Fitting a minibinder to a response regulatory domain

How does a small protein grip a surface that is both greasy and charged? The target, a response regulatory domain-containing protein from Acidobacteriota, sets methionine, leucine and valine among acidic side chains and arginines. A binder must cover the nonpolar groups without stranding the charges.

Target sequence: MPAPIESATGHRCSVLVIDDDADVCEMLRVALTGDGYNVAAAANGREALMYLRSHAETCMIVLDLMLPQVDGTHFRAAQLRDRSLAWIPLVVMSGGVDAGRRARELGARRFVRKPLDLDEIRLALRHIGCSHSRPRVHAGNNPASR

The starting binder, 63 residues long: MPYSKARFFIQVFREIILGGKAPPPEQERVRRFFRRFFERLLAEGEFEGLSPEDIELLREYVE

Predicted structure:
Amino acid sequence: MPAPIESATGHRCSVLVIDDDADVCEMLRVALTGDGYNVAAAANGREALMYLRSHAETCMIVLDLMLPQVDGTHFRAAQLRDRSLAWIPLVVMSGGVDAGRRARELGARRFVRKPLDLDEIRLALRHIGCSHSRPRVHAGNNPASR
Amino acid sequence: MPYSKARFFIQVFREIILGGKAPPPEQERVRRFFRRFFERLLAEGEFEGLSPEDIELLREYVE
């Protein structure tokens, strides 16, 4: 059995999927849980922000940019204004000819072009890694013996 | 042909259910989800982007 994907502290890497298609959310949850992620879903940006504010363990966000209820710009702006959320990396799922440009405008760490391919989603998540495994530890001002 | 949601779901089905990757506690729930989804596809005839092999897989699973 594959080992869980864990942060540096031994916690499972937690992914929030934002997609108003409940079937897509379920499929991603099934597949990514099988890969060892802890997976949650939100149907829109409002639910996503509420979840993120109550679940500090969230490591990564997967956002479907083409959702009618989720304006990626609106969600991302709110995320970036909240210092407890701003550092969580974002993967965008997007279609259309401008998908790459729109993902870059959101500051997404990676994007996955539709039609969806599970292996591409897996690769994107592995490349960006868990935010809890790369905390900003520079705030500790302790130059120690050096 | 254009990609459809069904192709993505069949990819997941092949890997998770047929490939034995679903955790045992979730397997029954996930199998029920796929049964309902495939039954709907077959009843509505939504086969865009599906190969003949994919369609046969749907029929075999639902029976």
């Amino acid at each position: 059995m594959p080992a869980p994907i864990e942060s540096a502290t031994g916690h499972r890497c937690s992914v929030l999927v934002i997609d108003d298609d409940a079937d897509v959310c379920e499929m991603l949850r099934v597949a990514l849980t099988g890969d060892g992620y802890n997976v949650a879903a939100a149907a829109n940006g409002r639910e996503a922000l509420m979840y993120l504010r109550s679940h500090a363990e969230t490591c990564m966000i997967v956002l479907d940019l083409m959702l009618p209820q989720v304006d990626g710009t609106h969600f991302r702006a709110a995320q970036l204004r909240d210092r407890s959320l701003a550092w969580i990396p974002l993967v965008v799922m997007s279609g259309g000819v401008d998908a790459g440009r729109r993902a870059r405008e959101l500051g997404a760490r990676r994007f996955v072009r539709k039609p969806l391919d599970l292996d591409e989603i897996r690769l994107a998540l592995r490349h960006i890694g868990c935010s809890h495994s790369r905390p900003r530890v520079h705030a500790g001002n302790n130059p120690a013996s050096r | 042909m254009p990609y459809s949601k069904a192709r993505f779901f069949i990819q997941v089905f092949r890997e998770i259910i047929l490939g034995g990757k679903a955790p045992p506690p979730e397997q029954e729930r996930v199998r029920r989800f796929f049964r309902r989804f495939f039954e709907r596809l077959l009843a509505e005839g939504e086969f865009e982007g599906l190969s003949p092999e994919d369609i046969e897989l749907l029929r075999e699973y639902v029976e």

All structures and binding effects here are model predictions, not experimental findings. Each candidate adds replacements to the incumbent, the best design so far, and is compared with it.

1. Is the interaction likely to be reinforced by p.Phe9Tyr and p.Gln11Val? No, likely undermined. In the binder's first helix, Phe9 rests against target Asp23, Val24 and Met27, while Gln11 hydrogen-bonds to target Asp117 and the Leu118 backbone. Valine's side chain cannot make those bonds, but this candidate cannot be placed reliably, so the cause is uncertain.

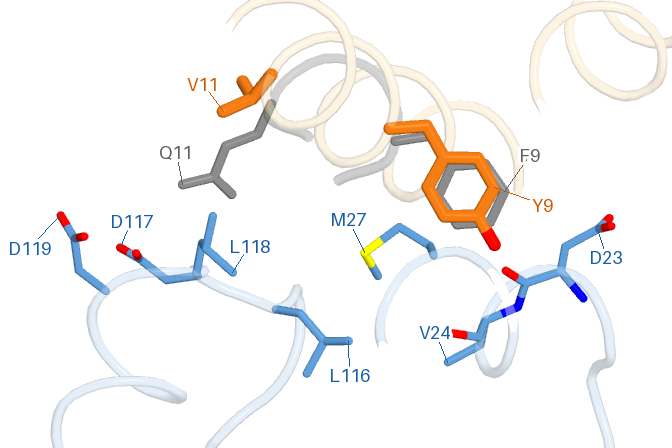
p.Phe9Tyr and p.Gln11Val near target Met27 and Asp117, with old side chains gray, new ones orange and target residues blue. In every panel, a dashed line is a polar contact in that particular model; the text follows the consensus of the predictions, so the two can differ.

2. Would dropping p.Lys5Arg, p.Gln11Asp and p.Ile16Val mean missing a better binder? No, predicted binding declines. Arg5 keeps lysine's salt bridge to target Asp21 and adds one to Asp23. However, Asp11 loses glutamine's contacts, and Val16 retains target Val30 but not Ala31. These losses may outweigh the added charge pairing.

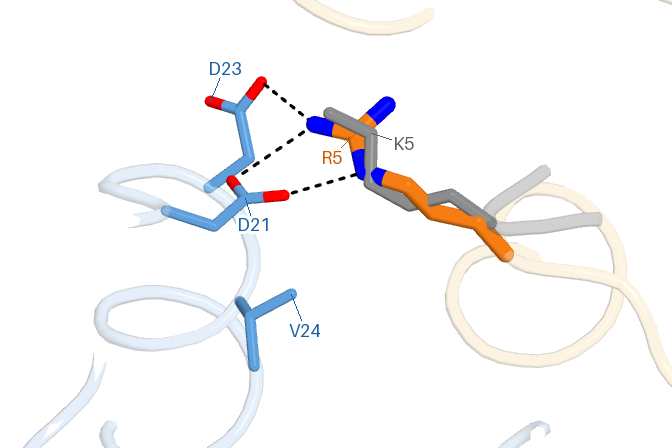
p.Lys5Arg with target Asp21, Asp23 and Val24.

3. Is the candidate with p.Phe8Tyr, p.Gln11Glu and p.Val12Glu a stronger binder? No, it is predicted to be far weaker. Binder Phe8 lies among target Met27, Leu28, Leu116 and Leu118, and Val12 against Met27 and Ala31. No trustworthy pose emerges, but burying a hydroxyl and a charge there is plausibly costly.

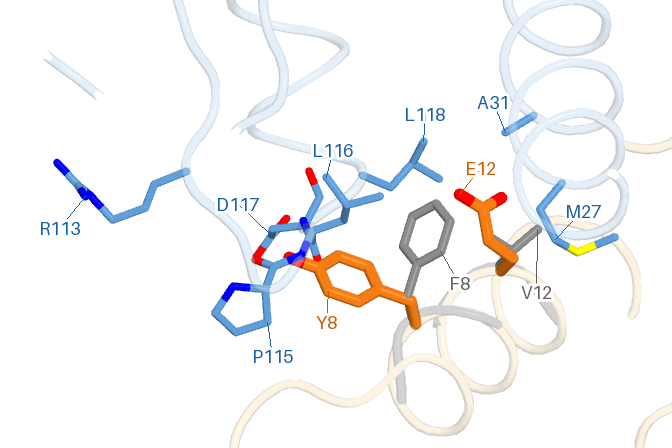
p.Phe8Tyr and p.Val12Glu, overlaid on the earlier pose, near target Met27, Ala31 and Leu118.

4. Does the candidate with p.Phe9Ala and p.Glu15Asn bind less well than the incumbent? No, it is predicted to bind far better, and takes its place. Ala9 keeps only target Met27 from the ring's contacts. Asn15 trades a salt bridge to target Arg122 for a hydrogen bond, touches Leu118 and removes a negative charge near Asp119. Smaller side chains may seat the helix better, though neither replacement is tested alone.

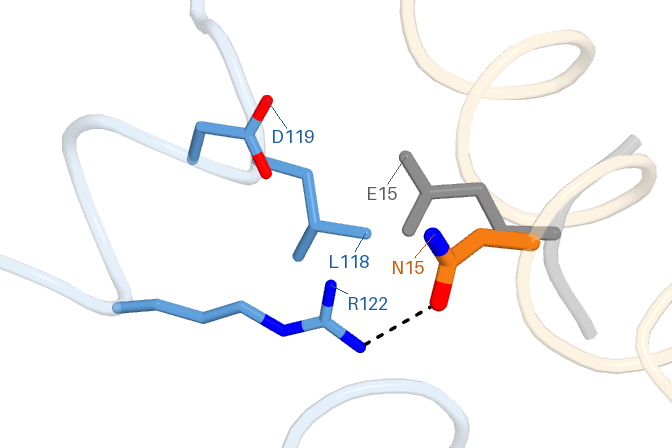
p.Glu15Asn with target Leu118, Asp119 and Arg122.

5. Are p.Ile16Glu, p.Lys21Tyr, p.Pro23Thr and p.Phe33Lys likely to reinforce the interaction? No, they likely undermine it greatly. Glu16 pairs with target Arg122 but approaches Asp35, and binder Asn15 loses its hydrogen bond. In the binder's loop, Tyr21 meets target Met1 and Pro2, while Thr23 lets go of Thr33. In the second helix, Lys33 pairs with target Glu26 but abandons Asp23 and Met27. New salt bridges apparently fail to repay the losses.

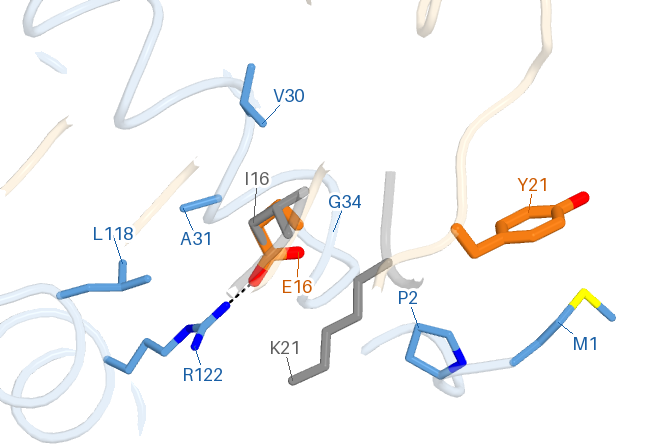
p.Ile16Glu and p.Lys21Tyr near target Met1, Pro2, Val30 and Arg122.

6. Would we overlook a better binder by discarding p.Ser4Asp, p.Phe8Val, p.Ala9Lys and p.Phe33Trp? No, predicted binding falls steeply. Binder Ser4 touches target Pro115, and the other replaced residues all meet Met27. Valine may underfill the space at position 8 while lysine and tryptophan crowd the methionine, but there is no dependable pose to confirm this.

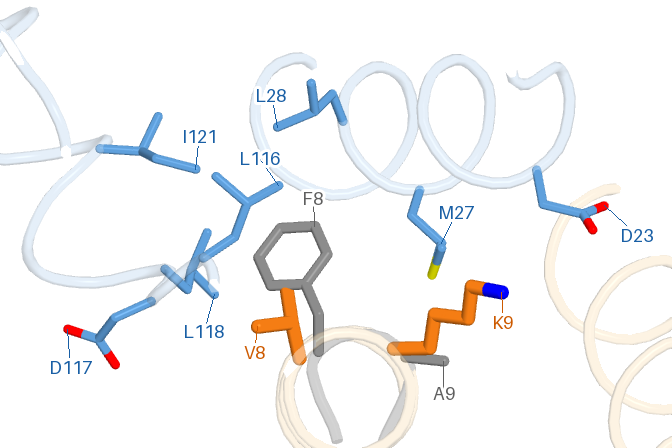
p.Phe8Val and p.Ala9Lys, overlaid on the earlier pose, near target Met27, Leu116 and Leu118.

7. Do p.Asn15Asp, p.Ile16Ser, p.Glu46Ala and p.Glu63Ala make a stronger binder? Yes, the prediction is stronger, and this becomes the incumbent. Asp15 stays against target Leu118 and turns the hydrogen bond to Arg122 into a salt bridge, despite nearby Asp35, which binder Lys21 now pairs with. Ser16 only grazes target Val30. Positions 46 and 63 stay off the interface, although shedding their negative charges could suit an acidic site.

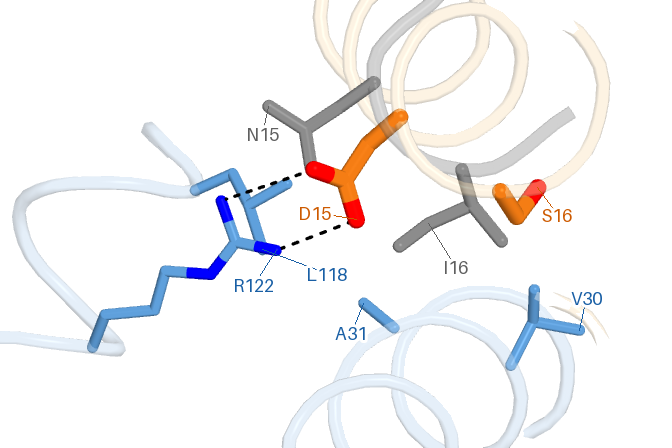
p.Asn15Asp and p.Ile16Ser with target Val30, Ala31, Leu118 and Arg122.

8. Do p.Ser4Gly, p.Ala9Leu and p.Lys21Asn leave the candidate binding less well? Yes, far less well, the model predicts. Gly4 hardly reaches target Pro115, and Leu9 adds bulk while still meeting only Met27. Asn21 escapes repulsion from target Arg122 but forfeits the Asp35 salt bridge. Any of these could contribute, as could glycine's tendency to loosen helices.

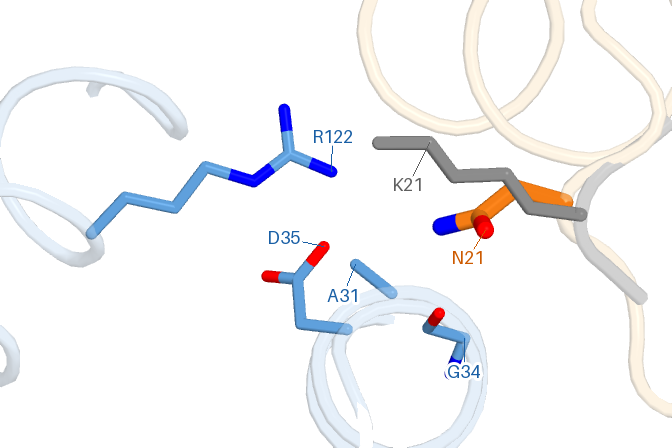
p.Lys21Asn with target Gly34, Asp35 and Arg122.

9. Is reinforcement likely from p.Ser4Trp, p.Phe8Ile, p.Ala9Ile and p.Gln11Tyr? No, the interaction is likely weakened. Trp4 stays on target Pro115 and Ile9 extends to Asp23, but Ile8 retains only Met27 and Leu116, and Tyr11 touches Leu118 without glutamine's hydrogen bonds. Greasiness alone seems a poor substitute for fit.

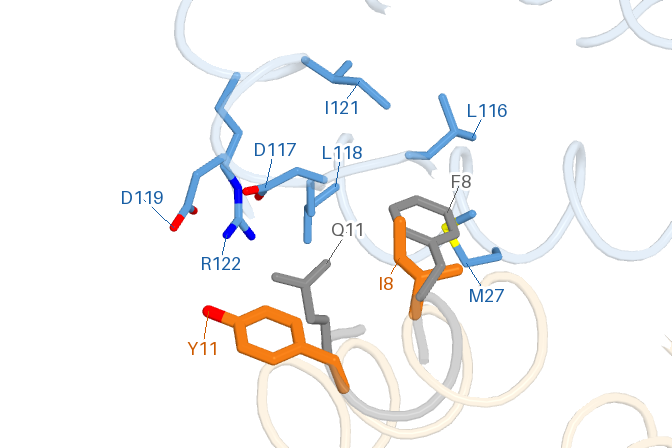
p.Phe8Ile and p.Gln11Tyr near target Met27, Leu116, Asp117 and Leu118.

10. Would setting aside p.Arg7Leu, p.Gln11Arg and p.Asp15Glu cost us a better binder? No, predicted binding is about the same, so the incumbent stays. Position 7 has no lasting target contact either way. Arg11 exchanges glutamine's hydrogen bonds for a salt bridge to target Asp119, perhaps an even trade despite nearby Arg122. Glu15 keeps the bridge to Arg122 but leaves Leu118.

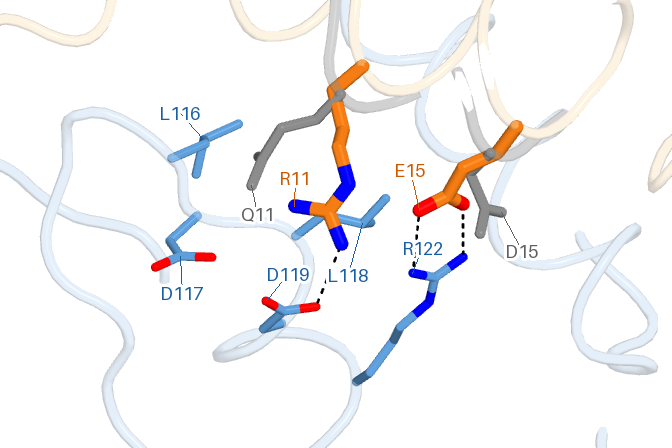
p.Gln11Arg and p.Asp15Glu with target Asp117, Asp119 and Arg122.

11. Is the candidate with p.Met1Ile, p.Ser4Ala and p.Asp15Glu stronger? No, it is expected to bind about as well, and is not kept. Binder position 1 remains off the interface, and Ala4 only brushes target Pro115. Glu15 again pairs with target Arg122, now near both Asp35 and Asp119, suggesting that either acid can serve here.

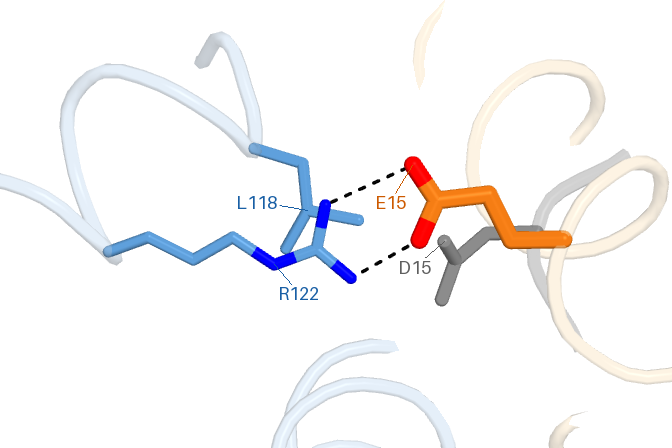
p.Asp15Glu with target Leu118 and Arg122.

12. Does the candidate with p.Tyr3Pro, p.Pro25Ser and p.Glu39Arg bind less well? No, it is predicted to bind better, and becomes the incumbent. None of these positions steadily touches the target, before or after, so their contacts do not explain the gain. Elsewhere, binder Lys5 now packs against target Asp23, and Pro23 against Thr33. Altered helix starts or a more positive charge may help indirectly.

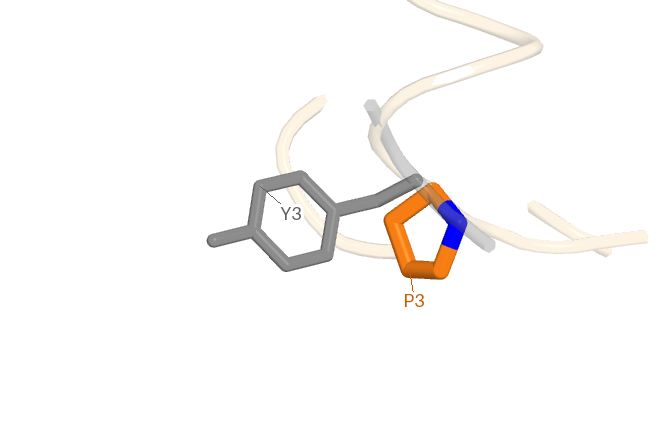
p.Tyr3Pro, with no target residue close enough to draw.

13. Is the interaction likely to be reinforced by p.Lys5Leu and p.Phe8Ile? No, likely undermined. Leu5 lies against target Val24 and Met27 but gives up the salt bridges to Asp21 and Asp23. Ile8 falls short of target Leu28, Asp117 and Ile121, suggesting again that the ring fills this space better.

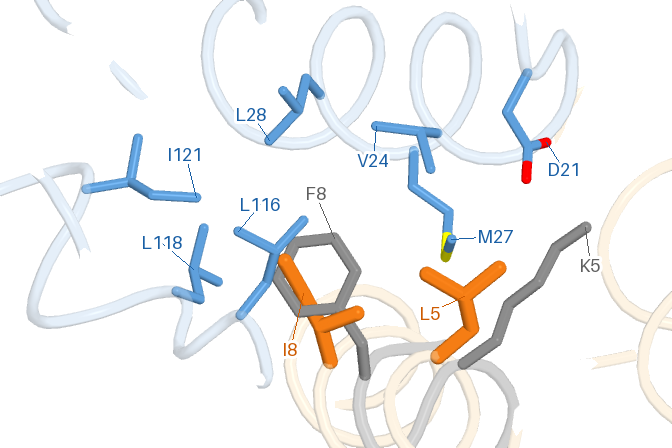
p.Phe8Ile and p.Lys5Leu near target Asp21, Met27, Leu28 and Ile121.

14. Would dropping p.Leu18Val, p.Lys21Arg and p.Glu56Ala mean missing a better binder? No, predicted binding is essentially unchanged, and the incumbent remains. Positions 18 and 56 make no steady target contact. Arg21 preserves the bridge to target Asp35 and adds a touch on Met1, so either positive side chain appears adequate.

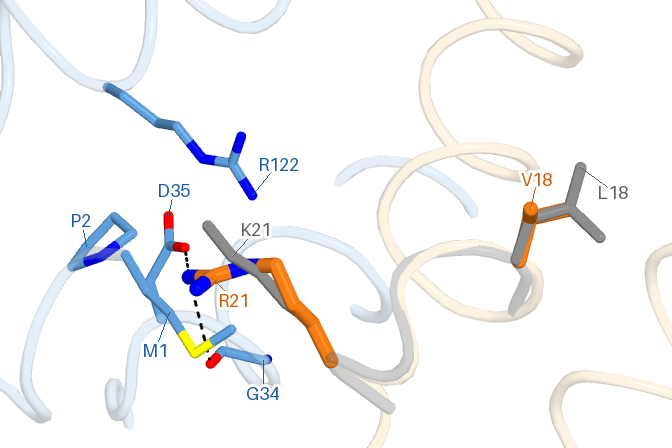
p.Lys21Arg and p.Leu18Val with target Met1, Asp35 and Arg122.

15. Do p.Lys5Pro, p.Ala9Leu and p.Arg40Tyr give a stronger binder? No, a much weaker one is predicted. They remove charges that pair with target Asp21 and Asp23, put proline into the first helix and add bulk beside target Met27. Each could hurt, but the pose is too uncertain to read.

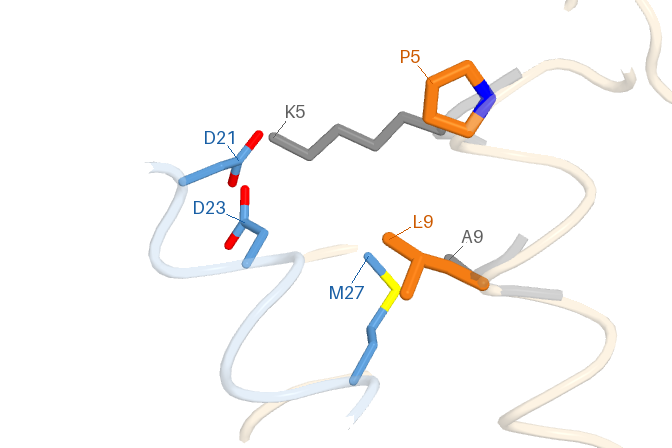
p.Lys5Pro and p.Ala9Leu, overlaid on the earlier pose, with target Asp21, Asp23 and Met27.

16. Does the candidate with p.Ser4Thr and p.Phe33Tyr bind less well? No, it is predicted to bind about as well, leaving the incumbent in place. Thr4 still touches target Pro115. Tyr33 stays against target Glu26 and loses Met27, perhaps compensating through its new hydrogen bond to Asp23.

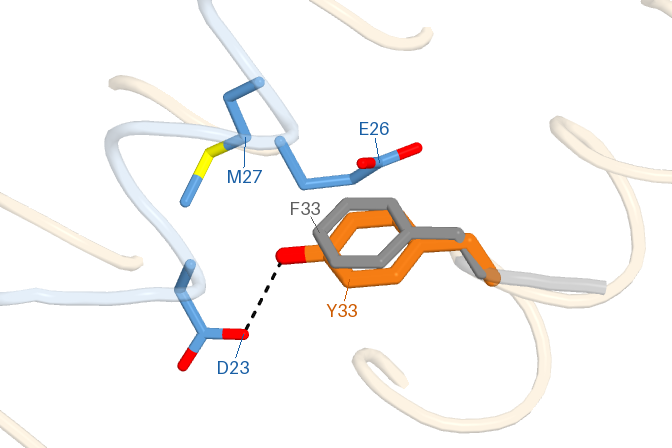
p.Phe33Tyr with target Asp23, Glu26 and Met27.

The best design is candidate 12, which also carries the replacements from candidates 4 and 7. It has a confidently modelled interface and is predicted to bind far better than the start.

Final sequence: MPPSKARFAIQVFRDSILGGKAPPSEQERVRRFFRRFFRRLLAEGAFEGLSPEDIELLREYVA

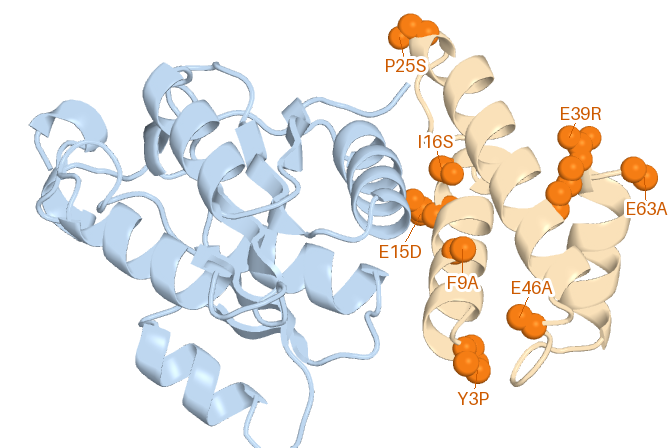
The final complex, with the target pale blue, the binder pale orange and side chains that differ from the start as orange spheres.

What, then, does this target want? The predictions favor a nonpolar core around target Met27: binder Phe8 reaching toward Leu28, Leu116, Leu118 and Ile121, with a small Ala9, Val12 and Phe34 alongside. Position 33 accepts phenylalanine or tyrosine, and small residues serve at 4 and 16.

Around that core, they favor positive binder residues at 5 and 40 for the target's Asp21 and Asp23 patch, at 21 for Asp35 and at 29 for Glu26. Position 11 suits glutamine, bonding to target Asp117 and the Leu118 backbone, or arginine, pairing with Asp119. Position 15 suits an acid facing target Arg122.

They disfavor replacing Phe8, enlarging Ala9, putting charge into the core, placing an acid at 11 and stripping the positive charge from 5 or 21. Because replacements always come in groups, these preferences are inferences rather than isolated effects.